Our target is a DUF2577 domain-containing protein from Paenibacillus, or possibly one domain of it: MSQWSWLVDYIREQGAKLNPPTMLIGEVTASIPNFKVKVMGLELDRDELWIADFLQGRELLVGEKVAVMPLVDNQQFVVLCRVVRP

And here is the 94-residue minibinder we start from: SMSKEEIEKAMEDIEKLFKIYIGKIEEYSKMKAAGEPIDKVKVAELRAKLMDQVEQLKNLIAKADPSEKELIEKLVKLKRAVIFAVLGVAPLLN

Predicted structure:
Amino acid sequence: MSQWSWLVDYIREQGAKLNPPTMLIGEVTASIPNFKVKVMGLELDRDELWIADFLQGRELLVGEKVAVMPLVDNQQFVVLCRVVRP
Amino acid sequence: SMSKEEIEKAMEDIEKLFKIYIGKIEEYSKMKAAGEPIDKVKVAELRAKLMDQVEQLKNLIAKADPSEKELIEKLVKLKRAVIFAVLGVAPLLN
Repeated sequence: MSQWSWLVDYIREQGAKLNPPTMLIGEVTASIPNFKVKVMGLELDRDELWIADFLQGRELLVGEKVAVMPLVDNQQFVVLCRVVRP
Repeated sequence: SMSKEEIEKAMEDIEKLFKIYIGKIEEYSKMKAAGEPIDKVKVAELRAKLMDQVEQLKNLIAKADPSEKELIEKLVKLKRAVIFAVLGVAPLLN
């Protein structure tokens, strides 16, 4: 039996203990096509990231801030929009 | 690049340590829920170890033969699991 089934169950249990989905602020560390976003010190890449379709046609520059939401699968994230301080 | 066998061995070693780290996260989470004090320095050290595992997995994915799709899929799934464990530590530090 694969040790992966134990790990998958643990991640699901930790996800069930989390508060409702939290919107996170990330910083772009690499632009498209090798898009990367740093969230809470953790650099995410295309292995973990989805981006909103309308962002694909826009240039997201290194240093810009984005809204990031964890998906309910507790494995992936979606980048929703660029954010700024007023 | 690394051979399939070398990467599989490295992944297994990471997985063994990850299970230990997950057990520690669970212990700290139970302590917090019970109102017991937790040592935030040790929790921060645990987070740093998990962050290091993410970097090791990125390196293994980069070194894997691209044709080894099943191996790469396993590495990516483990990386995702470790990433979410890092997020699971955050409430313990705040």

The site has a helical stretch, which includes target W4, L7 and Y10, a hydrophobic patch around L42, L44 and F77, and an acidic cluster made of E43, D45, D47 and E48. The binder meets it with three helices, the third making most of the contacts. Every structure and every binding effect here is computed, not measured. Each trial mutates the best design so far, which I'll call the current lead, and the mutated residues are always the binder's.

We begin with M51F/L87D. M51, in helix 2, rests on target L42, and L87, in helix 3, on target F77. With this pair in place, predicted binding falls sharply, and the binder has no reliable placement. Putting a carboxylate against an aromatic ring is a likely cost, though we can't separate the two mutations.

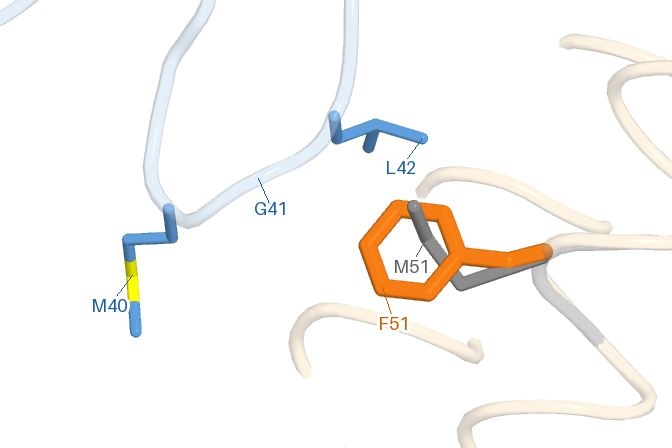
M51F laid onto the earlier pose, with the old side chain gray, the new one orange, and target M40, G41 and L42 blue. Only one of the repeated predictions is pictured each time, with dashes for its possible hydrogen bonds; a bond that most other predictions lack is treated as absent in the text.

Next is K19E/I83F. K19, in helix 1, hydrogen bonds to target Q3, while I83, in helix 3, sits among target L42, L44, E48 and F77. With these mutations, the binder is predicted to hold the target far less firmly. No convincing complex emerges. The ring may be too bulky for isoleucine's place, and K19E may contribute too.

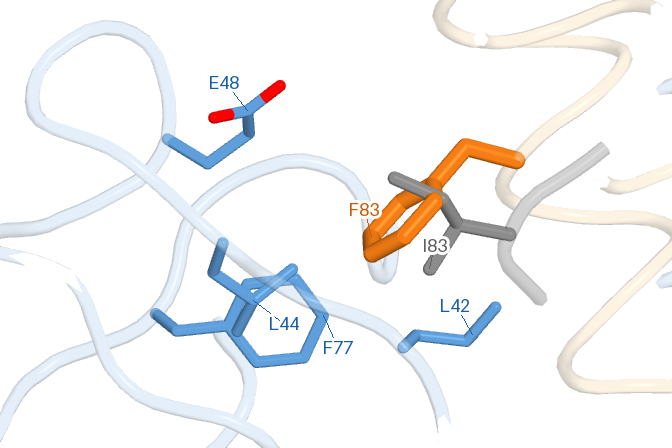
I83F among target L42, L44, E48 and F77.

Now take K77R/K79M, both in helix 3. K77 has no consistent partner, but K79 forms salt bridges with target D45, D47 and E48. Relative to the current lead, this is predicted to be a much poorer binder. Its position is uncertain, but I suspect K79M, since methionine offers those acids no positive charge.

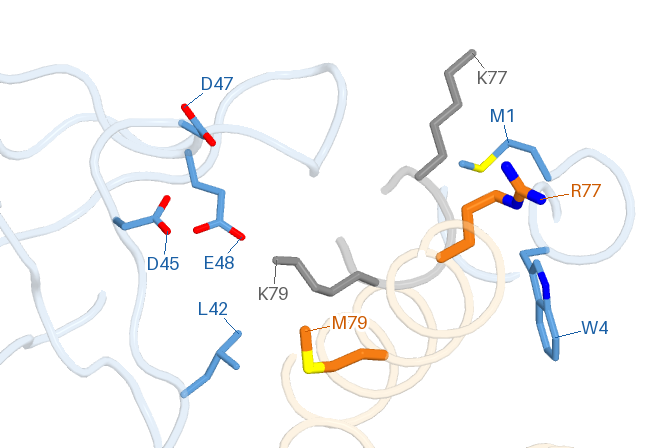
K77R/K79M with target M1, W4, L42, D45, D47 and E48.

In helix 2 we have M51Q/K58M. M51 touches target L42, and K58 engages both the charge and the backbone of target E43. Here's what the pair does: it greatly lowers predicted affinity. There is no dependable pose to inspect, but a hydrophobic contact turns polar and a charged one turns neutral, and either could hurt.

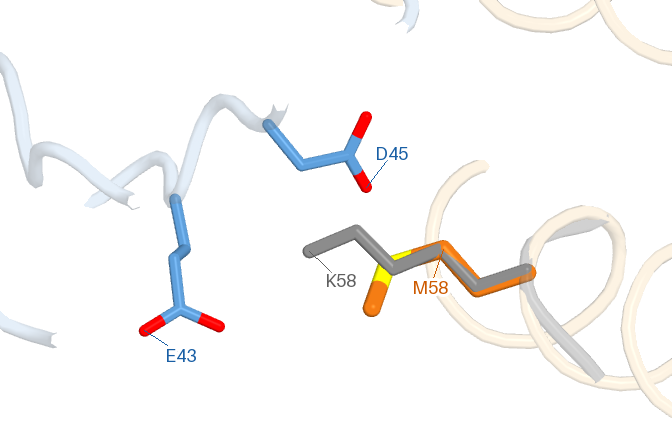
K58M laid onto the earlier pose, beside target E43 and D45.

Then comes V76N/F84Q, in helix 3. V76 lies against target D47, and F84 against target P70, N74, Q75 and F77. With both amides in place, computed binding falls. The binder's placement is unresolved, so it is only an inference that the lost nonpolar packing is responsible.

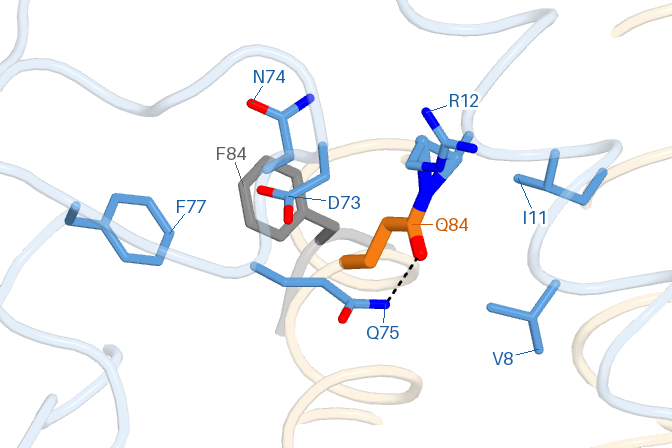
F84Q with target V8, I11, R12, N74, Q75 and F77.

Consider V54R/K79S. V54, in helix 2, touches target L42, and K79 is our lysine at the acidic cluster. With these changes, the binder is expected to hold the target less firmly. R54 keeps the L42 contact, bonds to the target's E43 backbone and pairs with E48, which S79 only grazes. Binder K58 leaves E43 for D45, D47 and E48. Apparently, salt bridges from elsewhere don't make up for what is lost.

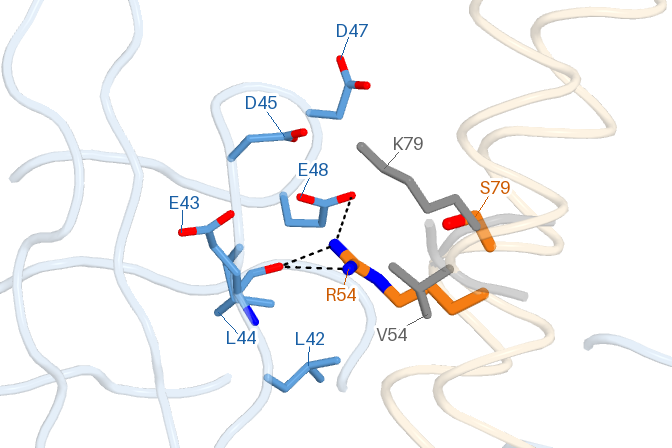
V54R/K79S facing target L42, E43, D45, D47 and E48.

M51I/F84T changes the methionine on target L42 and the phenylalanine between target P70 and F77. Relative to the current lead, it makes a poorer predicted binder. I51 just brushes target G41, while T84 contacts target V8 and I11 and hydrogen bonds to Q75. That bond may be a poor trade for a ring's surface, although position 51 loses packing as well.

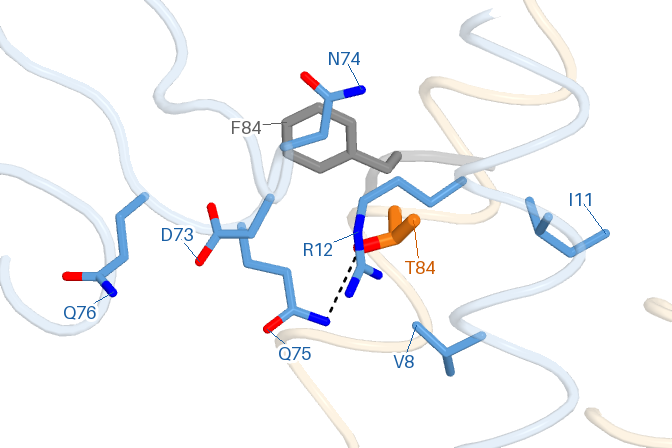
F84T with target V8, I11, R12, N74 and Q75.

What about F84W alone? We are still on the starting design, where F84 touches target P70, N74, Q75 and F77. Here's what it does: it raises predicted affinity. Tryptophan keeps P70, Q75 and F77, gives up N74, and reaches L71 and V72. The larger ring probably covers this surface more fully, enough to outweigh the loss of binder K58's salt bridge to target E43. F84W becomes the current lead.

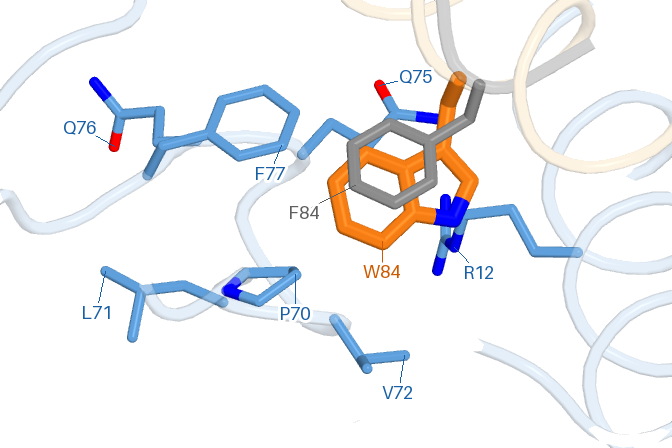
F84W against target P70, L71, V72, Q75 and F77.

On that background comes E26V/K79R. E26, in helix 1, touches and hydrogen bonds to target Y10, and K79 bridges target D45, D47 and E48. With these mutations in place, modelled binding drops steeply. V26 meets Y10 and Q14 without the hydrogen bond. R79 pairs only with E48, and binder K58 moves over to D45 and D47. So charge alone may not suffice at 79, though E26V could share the blame.

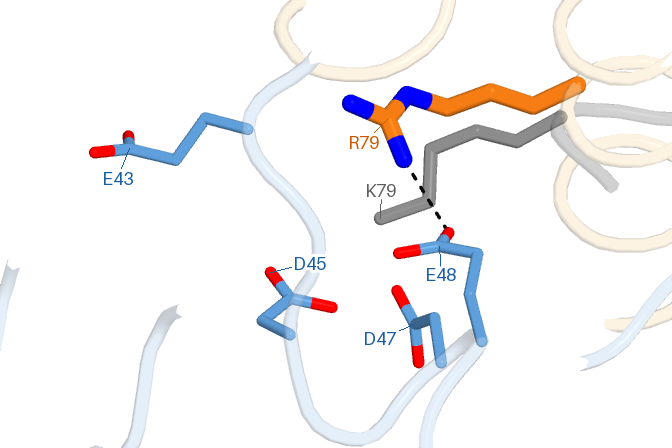
K79R beside target E43, D45, D47 and E48.

Now E15A/I22M, both in helix 1. E15 only skims target W4, and I22 rests on target L7. With this pair, the binder is predicted to hold the target more firmly. The pose shifts: A15 sits against target L7 and I11, and M22 against Q14. Binder F18 picks up target I11 and Q14, and binder E8 reaches W4, while binder M51 leaves L42. Plausibly, replacing a charged side chain with a small nonpolar one lets the helices fit more closely, but neither mutation is tested alone. Both join F84W in the current lead.

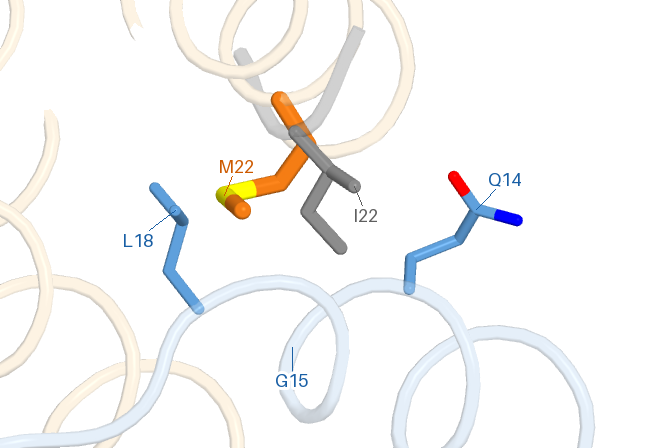
I22M near target Q14, G15 and L18, with the old binder laid onto the new pose.

I83Y takes us back to the isoleucine among target L42, L44, E48 and F77. Relative to the current lead, it makes a far poorer predicted binder, with no trustworthy pose. This time the mutation stands alone, and together with the I83F trial it suggests that an aromatic ring doesn't fit here.

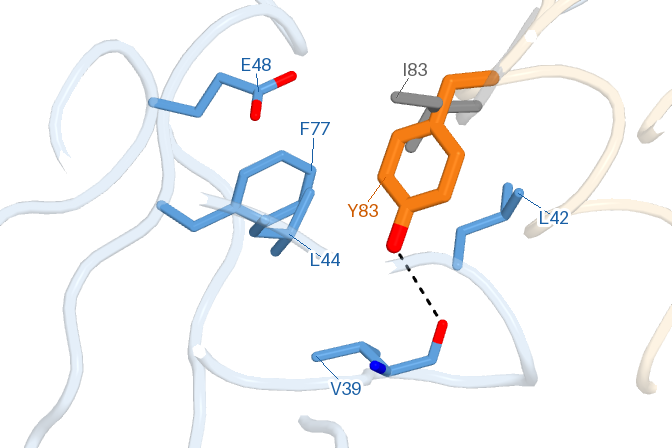
I83Y among target V39, L42, L44, E48 and F77.

One turn away is R80W. The arginine hydrogen bonds to the backbone of target D47 and lies along Q76. Here's what tryptophan does: it lowers computed affinity drastically. The complex is no longer well defined. A rigid indole presumably can't reproduce arginine's long reach to that backbone.

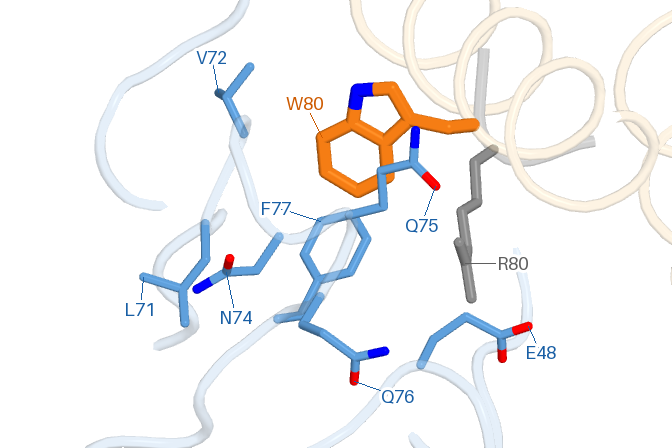
R80W with target E48, N74, Q75, Q76 and F77.

Back in helix 1, F18P replaces a ring that covers target I11, Q14 and G15. With proline in place, predicted binding falls. P18 touches target L7 and I11, and binder M22 and I25 gain contacts, but binder E8 loses its packing on W4, and A15 on L7 and I11. Proline offers less surface and lacks the backbone NH a helix uses, so it may disturb this whole face.

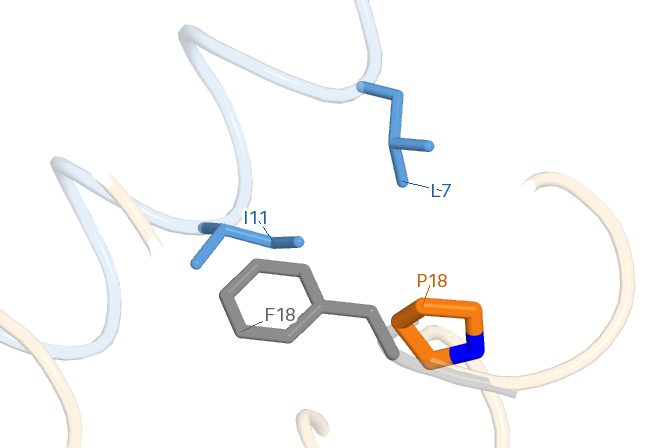
F18P near target L7 and I11, with the old binder laid onto the new pose.

Next, A81L/W84L, in helix 3. A81 touches target I11 and R12. In the current lead, W84 has added target N19 and P20 to its partners, with hydrogen bonds to N19 and the L18 backbone. With two leucines, the binder is expected to hold the target much less firmly. L81 meets target I11 and Q14, while L84 meets G15, L18, P20 and N74, away from P70 and F77. Leucine can supply neither the indole's breadth nor its hydrogen bonding, and extra bulk at 81 may compound that.

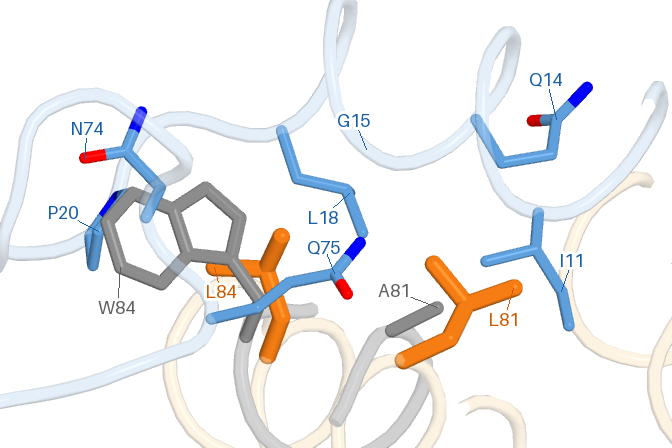
A81L/W84L with target I11, Q14, G15, L18, P20 and N74.

K58Y changes the helix 2 lysine that hydrogen bonds to the backbone of target E43. Relative to the current lead, we get a poorer predicted binder. Tyrosine bonds to target K36 instead, and over in helix 1, binder A15 and F18 lose some packing. A flexible, positive side chain may suit this acidic edge better, though the local contacts don't explain those distant losses.

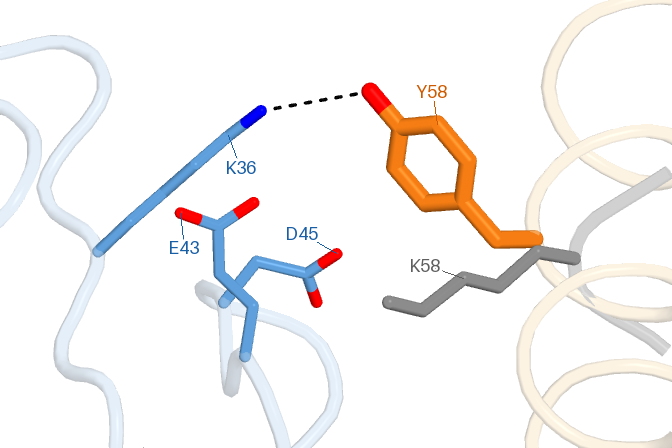
K58Y with target K36, E43 and D45.

G88K adds a side chain in helix 3, where glycine lightly brushes the target's L18, N19 and P20 loop. Here's what it does: it lowers predicted affinity by a wide margin. K88 contacts N19, while binder E8, A15 and F18 each lose packing on the target helix. My reading is that there is little room by this loop, so lysine nudges the binder out of position.

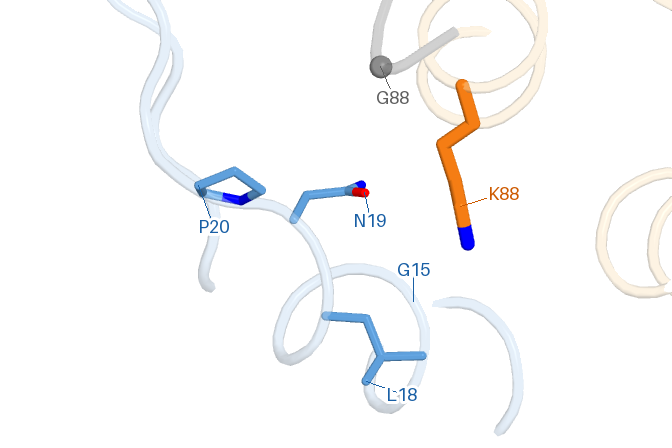
G88K beside target G15, L18, N19 and P20.

We return to the phenylalanine over target I11, Q14 and G15, this time with F18W. With tryptophan in place, modelled binding stays about level. W18 has the same partners, while binder M22, I25 and E26 lose their packing on target Q14, L18 and K17, respectively. The bigger ring seems tolerated without offering a net gain, and the current lead keeps F18.

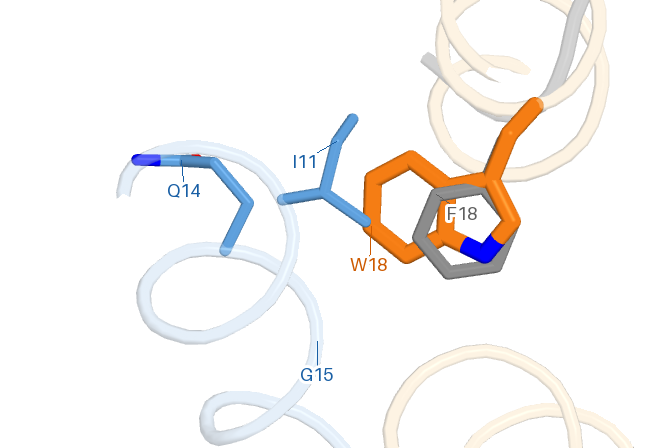
F18W over target I11, Q14 and G15.

Now K77Y/A90R, both in helix 3. K77 here leans on target V8, and A90 on target M40. With this pair, the binder is predicted to hold the target less firmly. Y77 spreads across target W4, V8 and I11, and R90 stays on M40. But binder E8 loses its packing on W4, and A15 and F18 lose I11, so tyrosine may be competing with helix 1 for the same surface. We can't isolate the arginine's part.

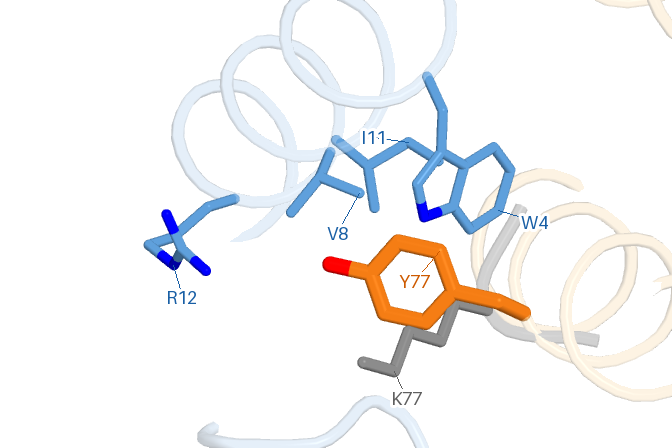
K77Y with target W4, V8, I11 and R12.

Then we have E8Y/A81S. E8, in helix 1, touches and hydrogen bonds to target W4, and A81 sits against target I11 and R12. Relative to the current lead, this makes a better predicted binder. Y8 lies against W4, while S81 keeps I11 and adds a hydrogen bond to target Q75; binder I83 slips off target F77. Aromatic packing, a small polar group in a tight space, or both could explain the gain. Both mutations are kept.

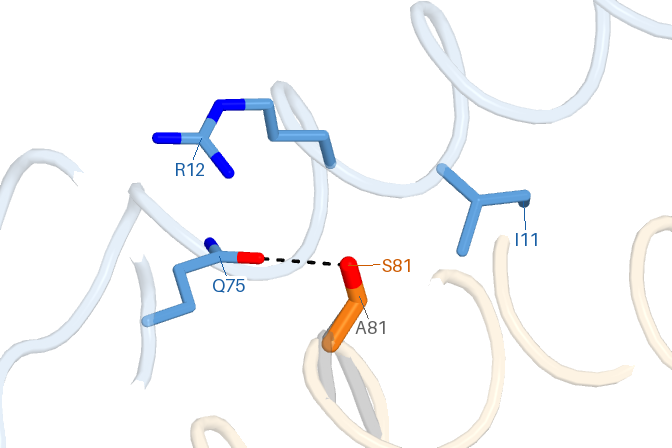
A81S with target I11, R12 and Q75.

That gives us the best design overall, E8Y/E15A/I22M/A81S/F84W, which has a confidently modelled interface and is predicted to bind far better than the start.

Its sequence is: SMSKEEIYKAMEDIAKLFKIYMGKIEEYSKMKAAGEPIDKVKVAELRAKLMDQVEQLKNLIAKADPSEKELIEKLVKLKRSVIWAVLGVAPLLN

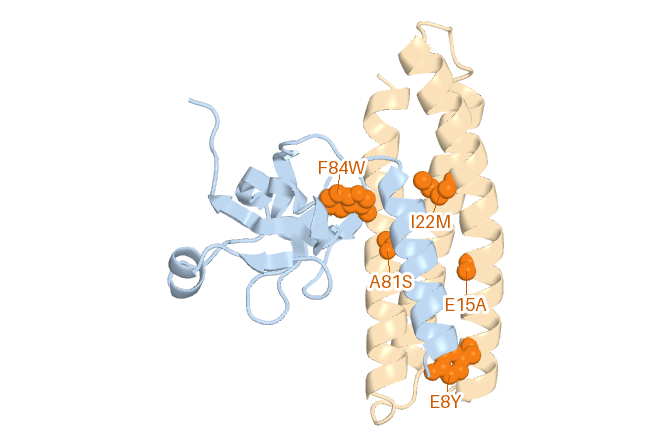
The whole final complex, with the target pale blue, the binder pale orange, and side chains that differ from the start as orange spheres.

So what does this target want from a binder? The predictions favor an interface carried by helix 3, with tryptophan at 84 spanning the target's N19 and P20 loop and the surface from P70 to F77. That is the one gain we can assign to a single mutation. Around it, they favor aliphatic side chains on the hydrophobic patch, notably I83 and L87, arginine at 80 for the target's D47 backbone, and lysines at 58 and 79 by the acidic cluster. The evidence for 79 and 87 comes only from paired mutations.

Along the target helix, the predictions favor an aromatic residue at binder position 18, alanine at 15 together with methionine at 22, and tyrosine at 8 together with serine at 81. They argue against rings at 58, 80 and 83, proline at 18 and lysine in place of G88, and more tentatively against an acid at 87, tyrosine at 77 or bulk at 81. Above all, they favor new contacts that leave the packing of helix 1 and helix 3 largely intact.